# Eighteen trials at the PemK-like edge: what a 75-residue minibinder gains and loses

Target, a PemK-like protein (possibly one domain of a longer chain): MIKGKVVLLPFPFDDLSVAKVRPAVCLTEPIGSYNHVVLAFITSQIPPDILETDFVLDARRADFTLTGLKVSSALRLHRLMTVTTSLIRCELGELSSSMKEEVDKRLRNLFEL

Starting minibinder, 75 residues: LREYLEKVEEESGDFIVPVEILPGGRLRQTDIKTGGRFEFNPKTDEFKPLSDKVNFTALKILLKLYDKLKKEANQ

Co-folded model of the target and the binder:
Amino acid sequence: MIKGKVVLLPFPFDDLSVAKVRPAVCLTEPIGSYNHVVLAFITSQIPPDILETDFVLDARRADFTLTGLKVSSALRLHRLMTVTTSLIRCELGELSSSMKEEVDKRLRNLFEL
Amino acid sequence: LREYLEKVEEESGDFIVPVEILPGGRLRQTDIKTGGRFEFNPKTDEFKPLSDKVNFTALKILLKLYDKLKKEANQ
């Protein structure tokens, strides 16, 4: 199962340079014949204007080490990506069950569900 | 639109398609590879193409996430 995994993949910038990779959370299992997945990118540069729908991965959380991240980070759930799973370079870790539920609640909020 | 999306041939190539969720739950896609852009409201099915090209495969996949979240919200 890939949903909830913390992975590294190239950042989609102007030329899709593979020299820069960023962590992201998989929000789905692989979908379709070509195994696409929806991701949300993770940033260590926590924005000063945290939105209610942002999820802060605080390094002080007891479940933080499961993520494989090294520093407190934020997950900006209003900014998603659909990517081909072949672009995933490696897995760093995973979200805890508590973190997965927090993500799903925020996604439902964003979609006004 | 959803009927059309069921008929769309899935793209086999690698792609990365950013999508932003806007206030009100509207979606805005910007396909970096093709320059295709659209807005779409999954609650009303209102579709607004903003360019000649739209990555319908990426939209179809994102709607599967939306539909799953909606189904779970109804439980």
């Amino acid at each position: 199962m890939i949903k909830g995994k913390v992975v590294l993949l190239p950042f989609p910038f102007d030329d899709l340079s593979v020299a820069k990779v960023r962590p992201a959370v998989c929000l789905t299992e692989p979908i379709g014949s070509y195994n696409h997945v929806v991701l949300a990118f993770i940033t260590s540069q926590i924005p000063p204007d945290i939105l209610e729908t942002d999820f802060v991965l605080d390094a002080r959380r007891a479940d933080f080490t499961l993520t494989g991240l090294k520093v407190s980070s934020a997950l900006r759930l209003h900014r998603l990506m659909t990517v081909t799973t072949s672009l995933i370079r490696c897995e760093l870790g995973e979200l805890s069950s508590s973190m997965k539920e927090e993500v799903d609640k925020r996604l439902r909020n964003l979609f006004e569900l | 639109l959803r009927e059309y999306l069921e008929k769309v041939e899935e793209e086999s190539g690698d792609f990365i398609v950013p999508v932003e969720i806007l206030p009100g739950g509207r979606l805005r896609q910007t396909d970096i590879k093709t320059g295709g852009r659209f807005e779409f409201n999954p609650k009303t099915d209102e579709f607004k193409p903003l360019s000649d090209k739209v990555n319908f495969t990426a939209l179809k996949i994102l709607l599967k996430l939306y539909d799953k979240l909606k189904k779970e919200a109804n439980q």

PemK-family toxins are best known as RNA-cutting enzymes from bacterial toxin-antitoxin systems. Every structure and every verdict below comes from computation; nothing here has been measured at the bench.

The site combines a strand edge with a greasy surface. On the target, residues His78 to Thr84 offer backbone for pairing, with His36 and Val38 on a strand nearby. Ile31 and Tyr34 sit in a loop to one side, while Leu107, Leu110, Phe111 and Leu113 form a hydrophobic patch near the chain's end.

The starting binder uses two main elements. Its first strand, residues 15 to 21, pairs with the target's edge through backbone hydrogen bonds. Its second helix, roughly residues 58 to 73, lays Ile61, Leu62, Leu65, Tyr66 and Leu69 across the hydrophobic surface. Each trial changes the template, meaning the best design so far, and is compared with it.

## 1. Phe15Leu

The first swap is Phe15Leu, at the start of the binder's pairing strand. It comes out level with the template in the prediction, so the template stays as it is. Phe15 rests against the target's His36 and Thr82; Leu15 keeps His36 but loses Thr82. The backbone hydrogen bonds to the target's Thr84 survive, while binder Asp14 loses its bond to Ser86. Leucine is smaller but still hydrophobic, which probably explains why little changes.

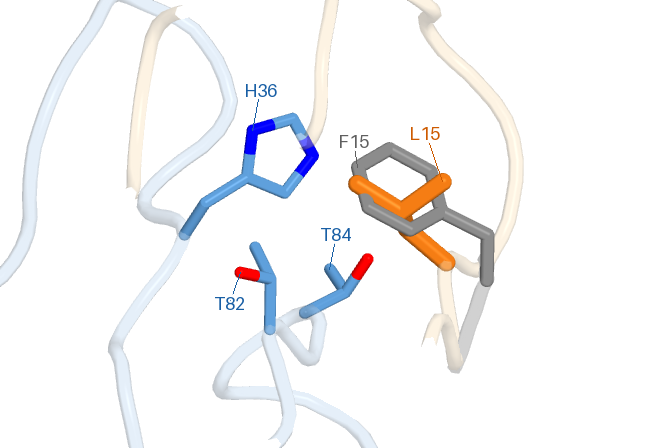
Close-up of Phe15Leu, with the old side chain gray, the new one orange and the target's His36, Thr82 and Thr84 blue. In every panel, a dashed line is a polar contact in that particular model; the description keeps to bonds found in a majority of the models.

## 2. Ile61Leu

Ile61Leu changes a residue in the middle of the binder's second helix. The modelled binding is about the same, and the template is kept. Both side chains touch the target's Ile31, His36 and Thr82. Nearby, binder Leu62 picks up Thr82 as Leu65 lets go of Val38. The two residues are equally greasy and the same size, so a near-tie is a reasonable result.

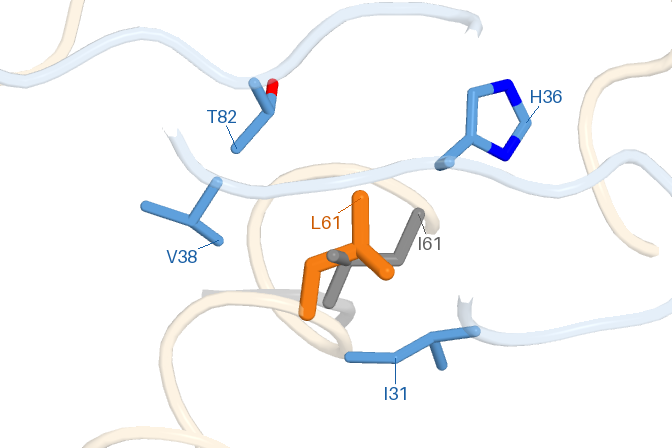
Close-up of Ile61Leu, with the target's Ile31, His36, Val38 and Thr82.

## 3. Asp14Gln

Asp14Gln removes a negative charge from the loop just before the pairing strand. The calculation neither favors nor disfavors it, and the template does not change. Asp14 hydrogen-bonds to the target's Ser86 and lies against Leu87. Gln14 keeps both contacts and adds Thr84. The charge itself seems to matter little here, since a neutral polar side chain holds the same partners.

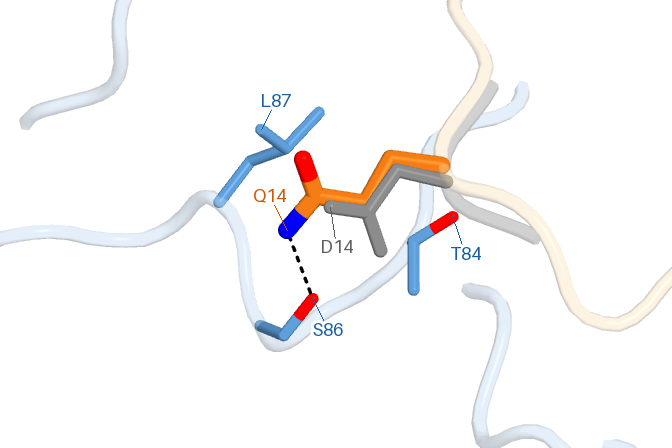
Close-up of Asp14Gln, with the target's Thr84, Ser86 and Leu87.

## 4. Glu11Asp, Phe40Tyr and Leu62Ile

Three swaps arrive together: Glu11Asp in a loop, Phe40Tyr on the third strand and Leu62Ile on the second helix. The trio comes out ahead in the prediction and becomes the new template.

Residue 11 only grazes the target's Tyr34 and His36 before and after, and residue 40 has no lasting contact in either version. The visible gain is at position 62, where leucine meets the target's Val38 and isoleucine meets both Val38 and Leu80. That extra hydrophobic contact may contribute, but no trial separates the three swaps, so the credit stays shared.

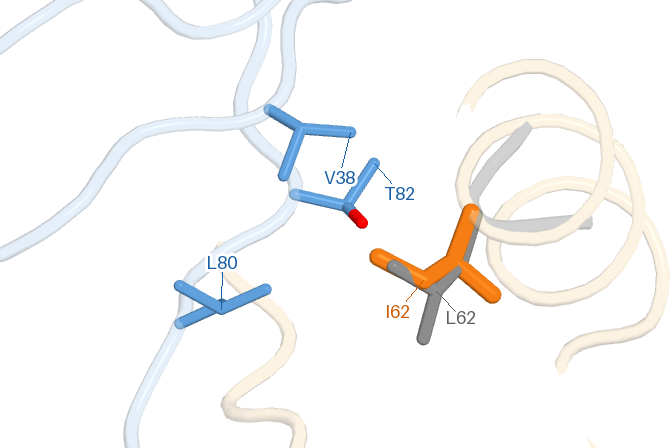
Close-up of Leu62Ile, with the target's Val38, Leu80 and Thr82.

## 5. Ala73Trp

Ala73Trp places a very large side chain near the end of the second helix. It is expected to be a weaker binder than the template, which is retained. Ala73 makes light contact with the target's Arg108 and Leu113. Trp73 touches only Arg108, again lightly. All that added bulk finds no new partner, which suggests that there is little room for it here.

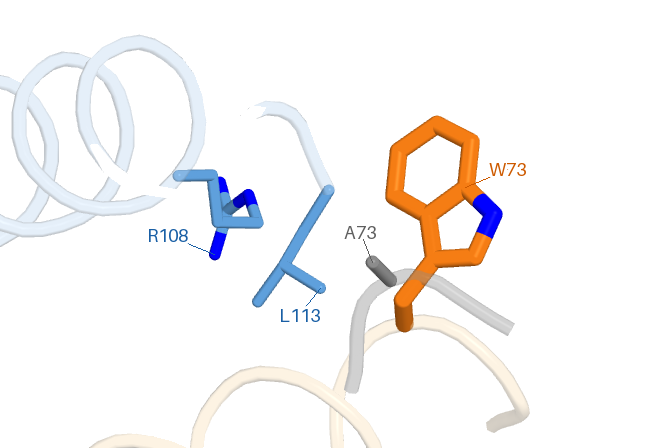
Close-up of Ala73Trp, with the target's Arg108 and Leu113.

## 6. Ser12Pro

Ser12Pro alters the loop leading into the first strand. It performs on a par with the template in silico, and the template carries on unchanged. Serine and proline both rest against the target's Tyr34. Elsewhere, binder Glu20 gains contact with His78 and binder Ile32 loses Pro12. With the Tyr34 contact intact, the loop appears to tolerate either residue.

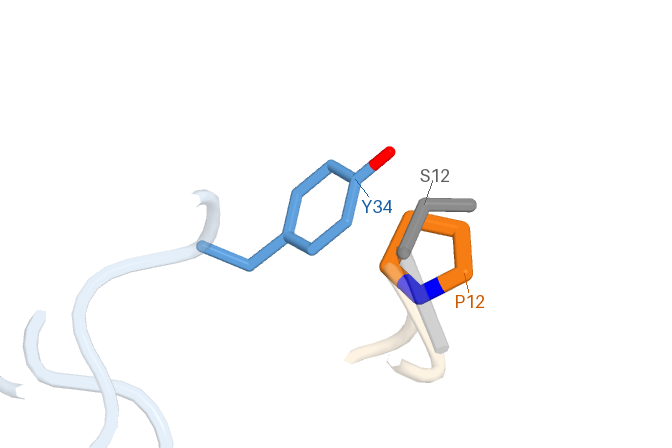
Close-up of Ser12Pro, with the target's Tyr34.

## 7. Leu22Ile, Ile32Tyr and Lys43Ser

This trial joins Leu22Ile at the end of the first strand with Ile32Tyr and Lys43Ser in two loops. Together they are predicted to bind about as well as the template, which is not replaced.

Residue 22 gives up a faint touch on the target's Leu110. At position 32, isoleucine sits on Pro12, whereas tyrosine moves to Phe13. Lys43 has a salt bridge and a hydrogen bond with Glu112, and Ser43 has neither. Losing that charge pairing carries no visible net cost, though gains and losses within the trio could be hiding one another.

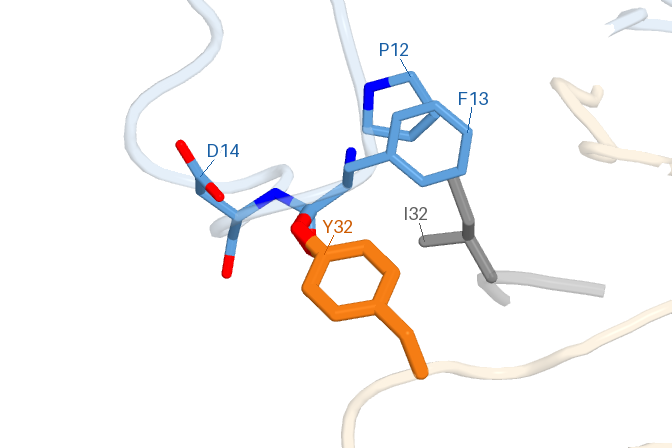
Close-up of Ile32Tyr, the old binder laid onto the new pose, with the target's Pro12, Phe13 and Asp14.

## 8. Ile61Ala, Tyr66Asn and Leu69Val

Here three helix residues that face the target are cut back: Ile61Ala, Tyr66Asn and Leu69Val. The result is strongly disfavored by the calculation, and the template holds.

In the template, Ile61 covers the target's Ile31, His36 and Thr82; Tyr66 covers Phe111 and Leu113; and Leu69 reaches Asp104, Leu107, Arg108 and Phe111. The variant's placement is too uncertain for its new contacts to be read. Removing so much hydrophobic and aromatic surface at once is a likely cause, but the trial cannot say which swap hurts most.

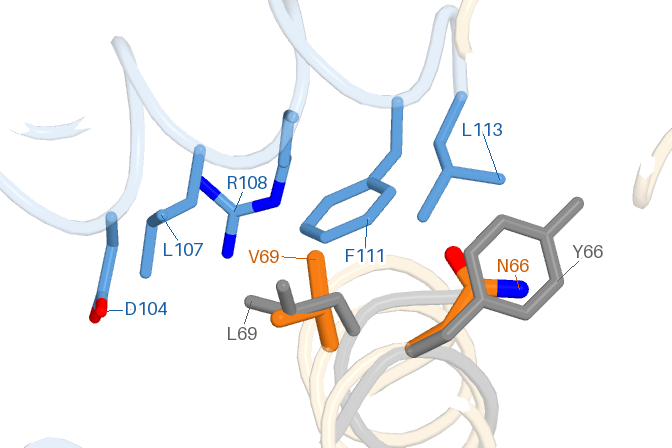
Close-up of Leu69Val and Tyr66Asn, with the target's Asp104, Leu107, Arg108, Phe111 and Leu113.

## 9. Ile16Val, Gly25Met and Ile61Leu

Ile16Val on the first strand and Gly25Met on the second are combined with Ile61Leu on the helix. The combination comes out behind in the prediction, so the template stands.

Ile16 touches the target's Pro12, Met81, Val83 and Leu87; the smaller Val16 touches only Thr82. Met25 gains Phe111 and Glu112, and Leu61 keeps all of its old partners. Ile61Leu was neutral alone on the earlier template, so suspicion leans toward the other two swaps. The contacts lost by residue 16 are a plausible factor, not a proven one.

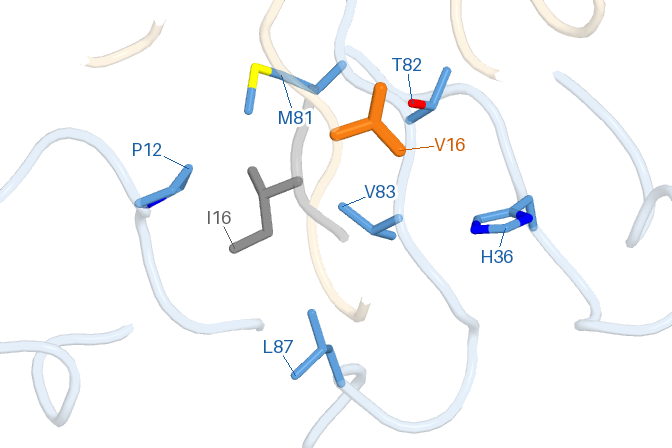
Close-up of Ile16Val, with the target's Pro12, His36, Met81, Thr82, Val83 and Leu87.

## 10. Asp14Glu, Phe15Ile and Leu65Gly

Asp14Glu and Phe15Ile sit side by side where the first strand begins, and Leu65Gly is on the second helix. This set underperforms in silico, and the template is unchanged.

Glu14 trades the hydrogen bond to the target's Ser86 for contact with Leu87. Ile15 loses His36 and the backbone bond to Thr84. Leu65 lies on Leu27, Thr28 and Val38, while Gly65, with no side chain to offer, only brushes Thr28 and Ile31. That lost hydrophobic cover probably contributes, but the three effects remain tangled.

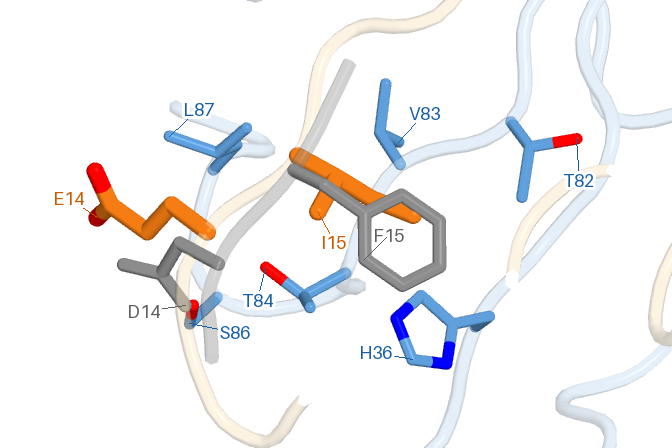
Close-up of Phe15Ile and Asp14Glu, with the target's His36, Thr82, Val83, Thr84, Ser86 and Leu87.

## 11. Glu20Tyr, Gly25Met and Tyr66Phe

Glu20Tyr and Gly25Met change the binder's first two strands, and Tyr66Phe removes a hydroxyl from the helix. The triple variant is expected to be a weaker binder, leaving the template in place.

Taken singly, the new side chains look busy: Tyr20 hydrogen-bonds to the target's Arg79, Met25 reaches Phe111 and Glu112, and Phe66 keeps Phe111 and Leu113. The losses are next door, where binder Gly24 drops its backbone bond to Glu112 and binder Leu27 leaves Phe111. Bulk at position 25 may disturb these neighbors, though the trial does not isolate it.

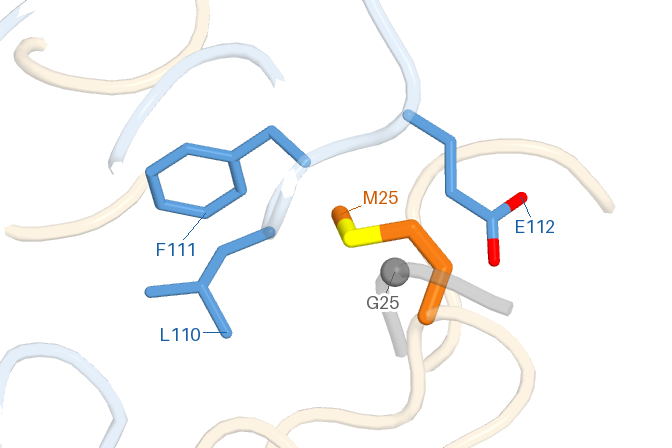
Close-up of Gly25Met, with the target's Leu110, Phe111 and Glu112.

## 12. Glu10Ile, Phe15Tyr and Leu65Lys

This trial pairs Glu10Ile in the first loop with Phe15Tyr on the strand and Leu65Lys on the helix. It falls far behind in the prediction, and the template is kept.

Glu10 normally hydrogen-bonds to the backbone of the target's Ser33 and lies near Gly32 and Tyr34. Phe15 covers His36 and Thr82, and Leu65 covers Leu27, Thr28 and Val38. No trustworthy placement emerges for the variant, so its own contacts are unknown. A charged lysine in place of a buried-type leucine is one likely problem, but blame cannot be assigned.

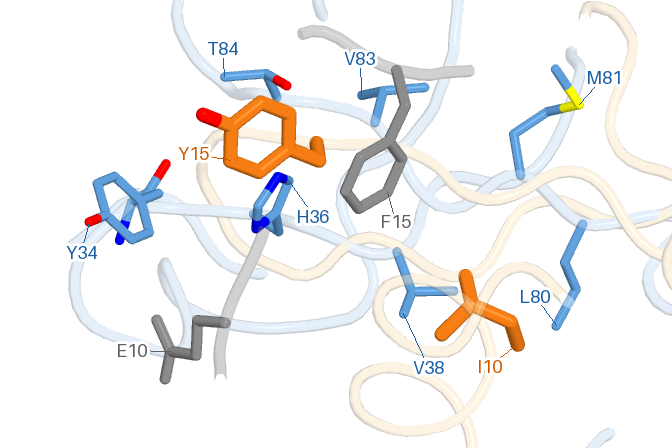
Close-up of Phe15Tyr and Glu10Ile, the variant laid onto the earlier design's pose, with the target's Tyr34, His36, Val38, Leu80, Met81, Val83 and Thr84.

## 13. Ile21Gln, Tyr66Ile and Leu69Val

Ile21Gln puts a polar side chain at the end of the pairing strand, while Tyr66Ile and Leu69Val reshape the helix. The calculation disfavors the set, and the template remains.

Ile21 pairs with the target's His78 through backbone and touches Leu80, Leu110 and Phe111. Gln21 instead hydrogen-bonds to the backbone of Asn109 and Leu110, keeping only Leu110 as a packing partner. Ile66 loses Leu113, and Val69 exchanges Asp104 for Leu113. The polar swap at 21 suits this greasy patch poorly on paper, but its share of the loss is unresolved.

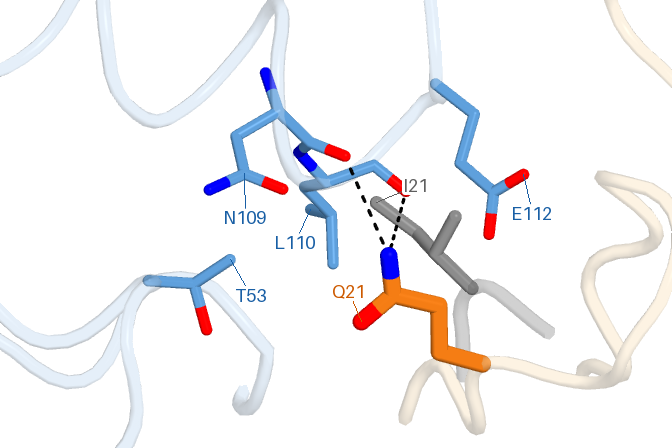
Close-up of Ile21Gln, the old binder laid onto the new pose, with the target's Thr53, Asn109, Leu110 and Glu112.

## 14. Pro18Leu

Pro18Leu changes one residue in the middle of the pairing strand. It outperforms the template in silico by a large margin and becomes the new template.

Pro18 sits against the target's Met81, while Leu18 sits against Arg79. Around it, binder Glu20 forms a salt bridge with Arg79, and Glu10 adds a hydrogen bond to the backbone of Tyr34. There are losses too: Ser12 leaves Tyr34, Asp14 leaves Ser86 and Phe15 leaves Thr82. The new pairing of opposite charges probably helps, but the contacts alone do not fully account for so large a gain.

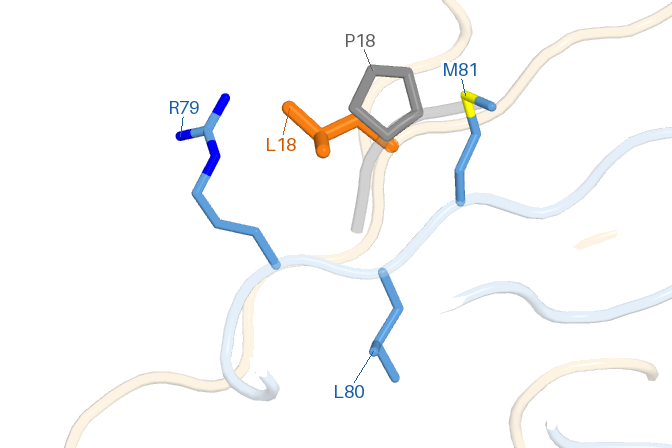
Close-up of Pro18Leu, with the target's Arg79, Leu80 and Met81.

## 15. Lys68Leu

Lys68Leu replaces a positive charge on the second helix with a greasy side chain. The prediction calls it a draw, and the template, now carrying Leu18, is retained. Lys68 lies near the target's Lys3, a pairing of like charges; Leu68 has no lasting partner. Binder Lys43 also loses its contacts with Glu112. Easing the repulsion brings no visible benefit, perhaps because it was weak to begin with.

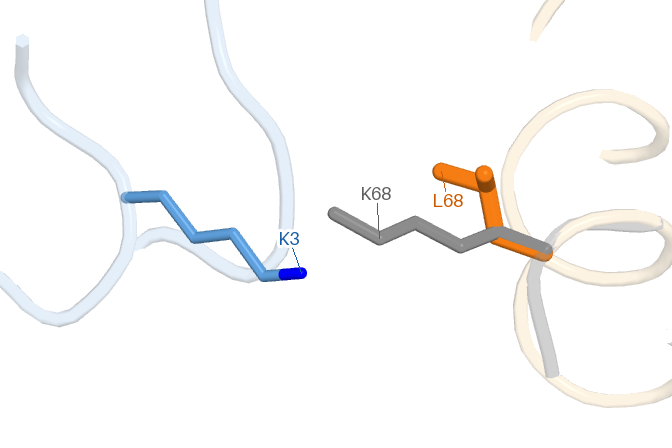
Close-up of Lys68Leu, with the target's Lys3.

## 16. Lys70Arg

Lys70Arg exchanges one positive side chain for another on the second helix. Its predicted binding is much the same, and the template stays. Both residues lie against the target's Leu113, and binder Lys43 gains a hydrogen bond to the backbone of Phe111. Charge and contact are both preserved, which fits the absence of any clear change.

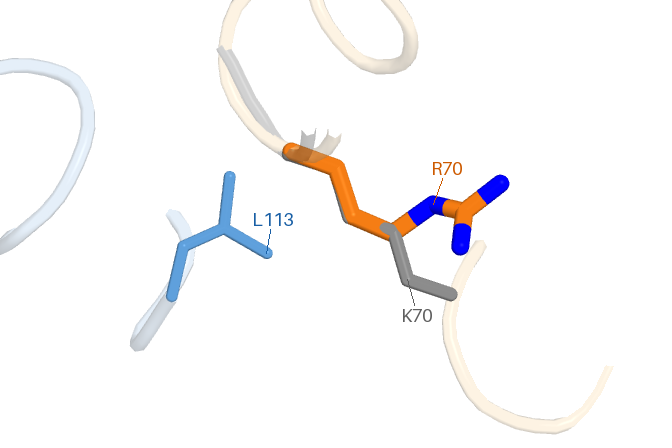
Close-up of Lys70Arg, with the target's Leu113.

## 17. Ile61Asn

Ile61Asn puts a polar side chain at the center of the helix's contact surface. It is expected to be a far weaker binder, and the template is not replaced. Ile61 touches the target's Ile31, His36 and Thr82; Asn61 keeps only Ile31. Some contacts appear elsewhere, including binder Ser12 on Tyr34 and Ile16 on Leu87, but they do not rescue the design. A polar group is probably a poor substitute for hydrophobic cover at this spot.

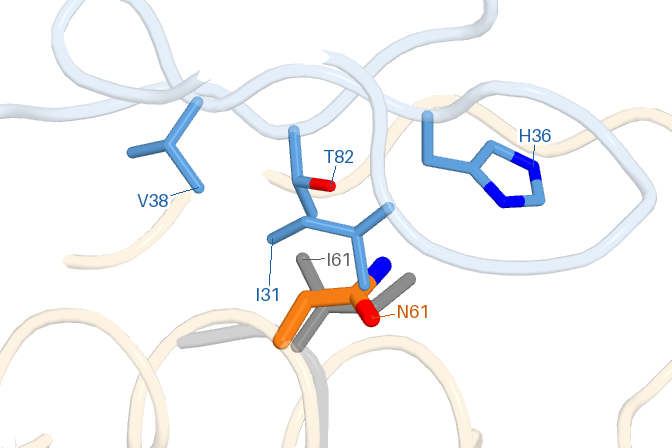
Close-up of Ile61Asn, with the target's Ile31, His36, Val38 and Thr82.

## 18. Glu10Asp

Glu10Asp shortens an acidic side chain in the first loop. It ties with the template in the prediction, so the template is unchanged. Glu10 hydrogen-bonds to the backbone of the target's Ser33 and Tyr34 and also touches Gly32. Asp10 retains only the contact with Tyr34. The shorter reach likely explains the lost bonds, yet their loss has no clear effect on the outcome.

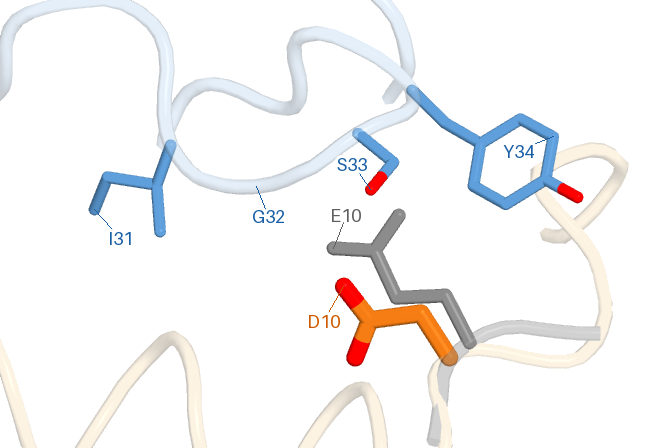
Close-up of Glu10Asp, with the target's Ile31, Gly32, Ser33 and Tyr34.

## The best design and what this target wants

The best design is the template from trial 14. It differs from the start by Glu11Asp, Pro18Leu, Phe40Tyr and Leu62Ile, and is predicted to be a far stronger binder.

Best design: LREYLEKVEEDSGDFIVLVEILPGGRLRQTDIKTGGRFEYNPKTDEFKPLSDKVNFTALKIILKLYDKLKKEANQ

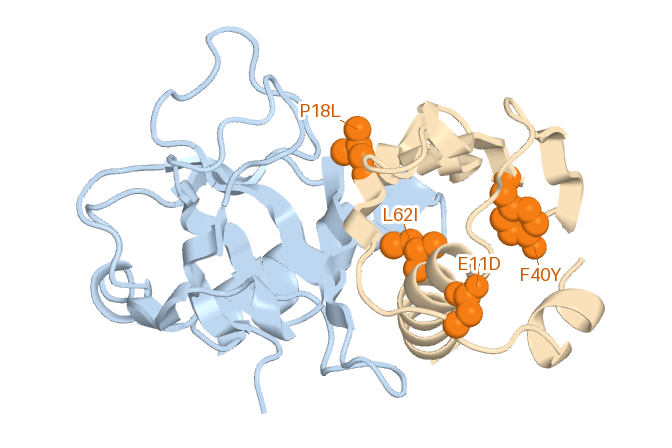
The whole final complex, target pale blue and binder pale orange, with the side chains that differ from the start shown as orange spheres.

The predictions favor a binder that pairs a strand with the target's His78 to Thr84 edge and covers the neighboring surface with a greasy helix. Within that strand, position 18 has the clearest single result: leucine is strongly preferred to proline. Position 15 accepts leucine as readily as phenylalanine. Isoleucine at 16 and 21 is the safer choice, since the variants that replaced it fell behind, though always alongside other swaps.

On the helix, position 61 needs a hydrophobic side chain of full size. Isoleucine and leucine are equivalent there, and asparagine is heavily penalized. Keeping leucine at 65 and 69 and an aromatic at 66 is consistent with every trial, but those positions were only tested in groups. Isoleucine at 62 belongs to a winning trio and deserves the same caution.

The polar rim is more forgiving. Glutamate or aspartate serves at 10, aspartate or glutamine at 14, and lysine or arginine at 70. Even the charge at 68 can go without a predicted cost.

The predictions advise against polar side chains in the middle of the helix's contact surface and against tryptophan at 73. They also give reason to be wary of methionine at 25, which appears in two losing combinations, though never alone. Finally, a tally of contacts is a poor guide by itself: several swaps lose hydrogen bonds without falling behind, and others gain contacts and still do worse.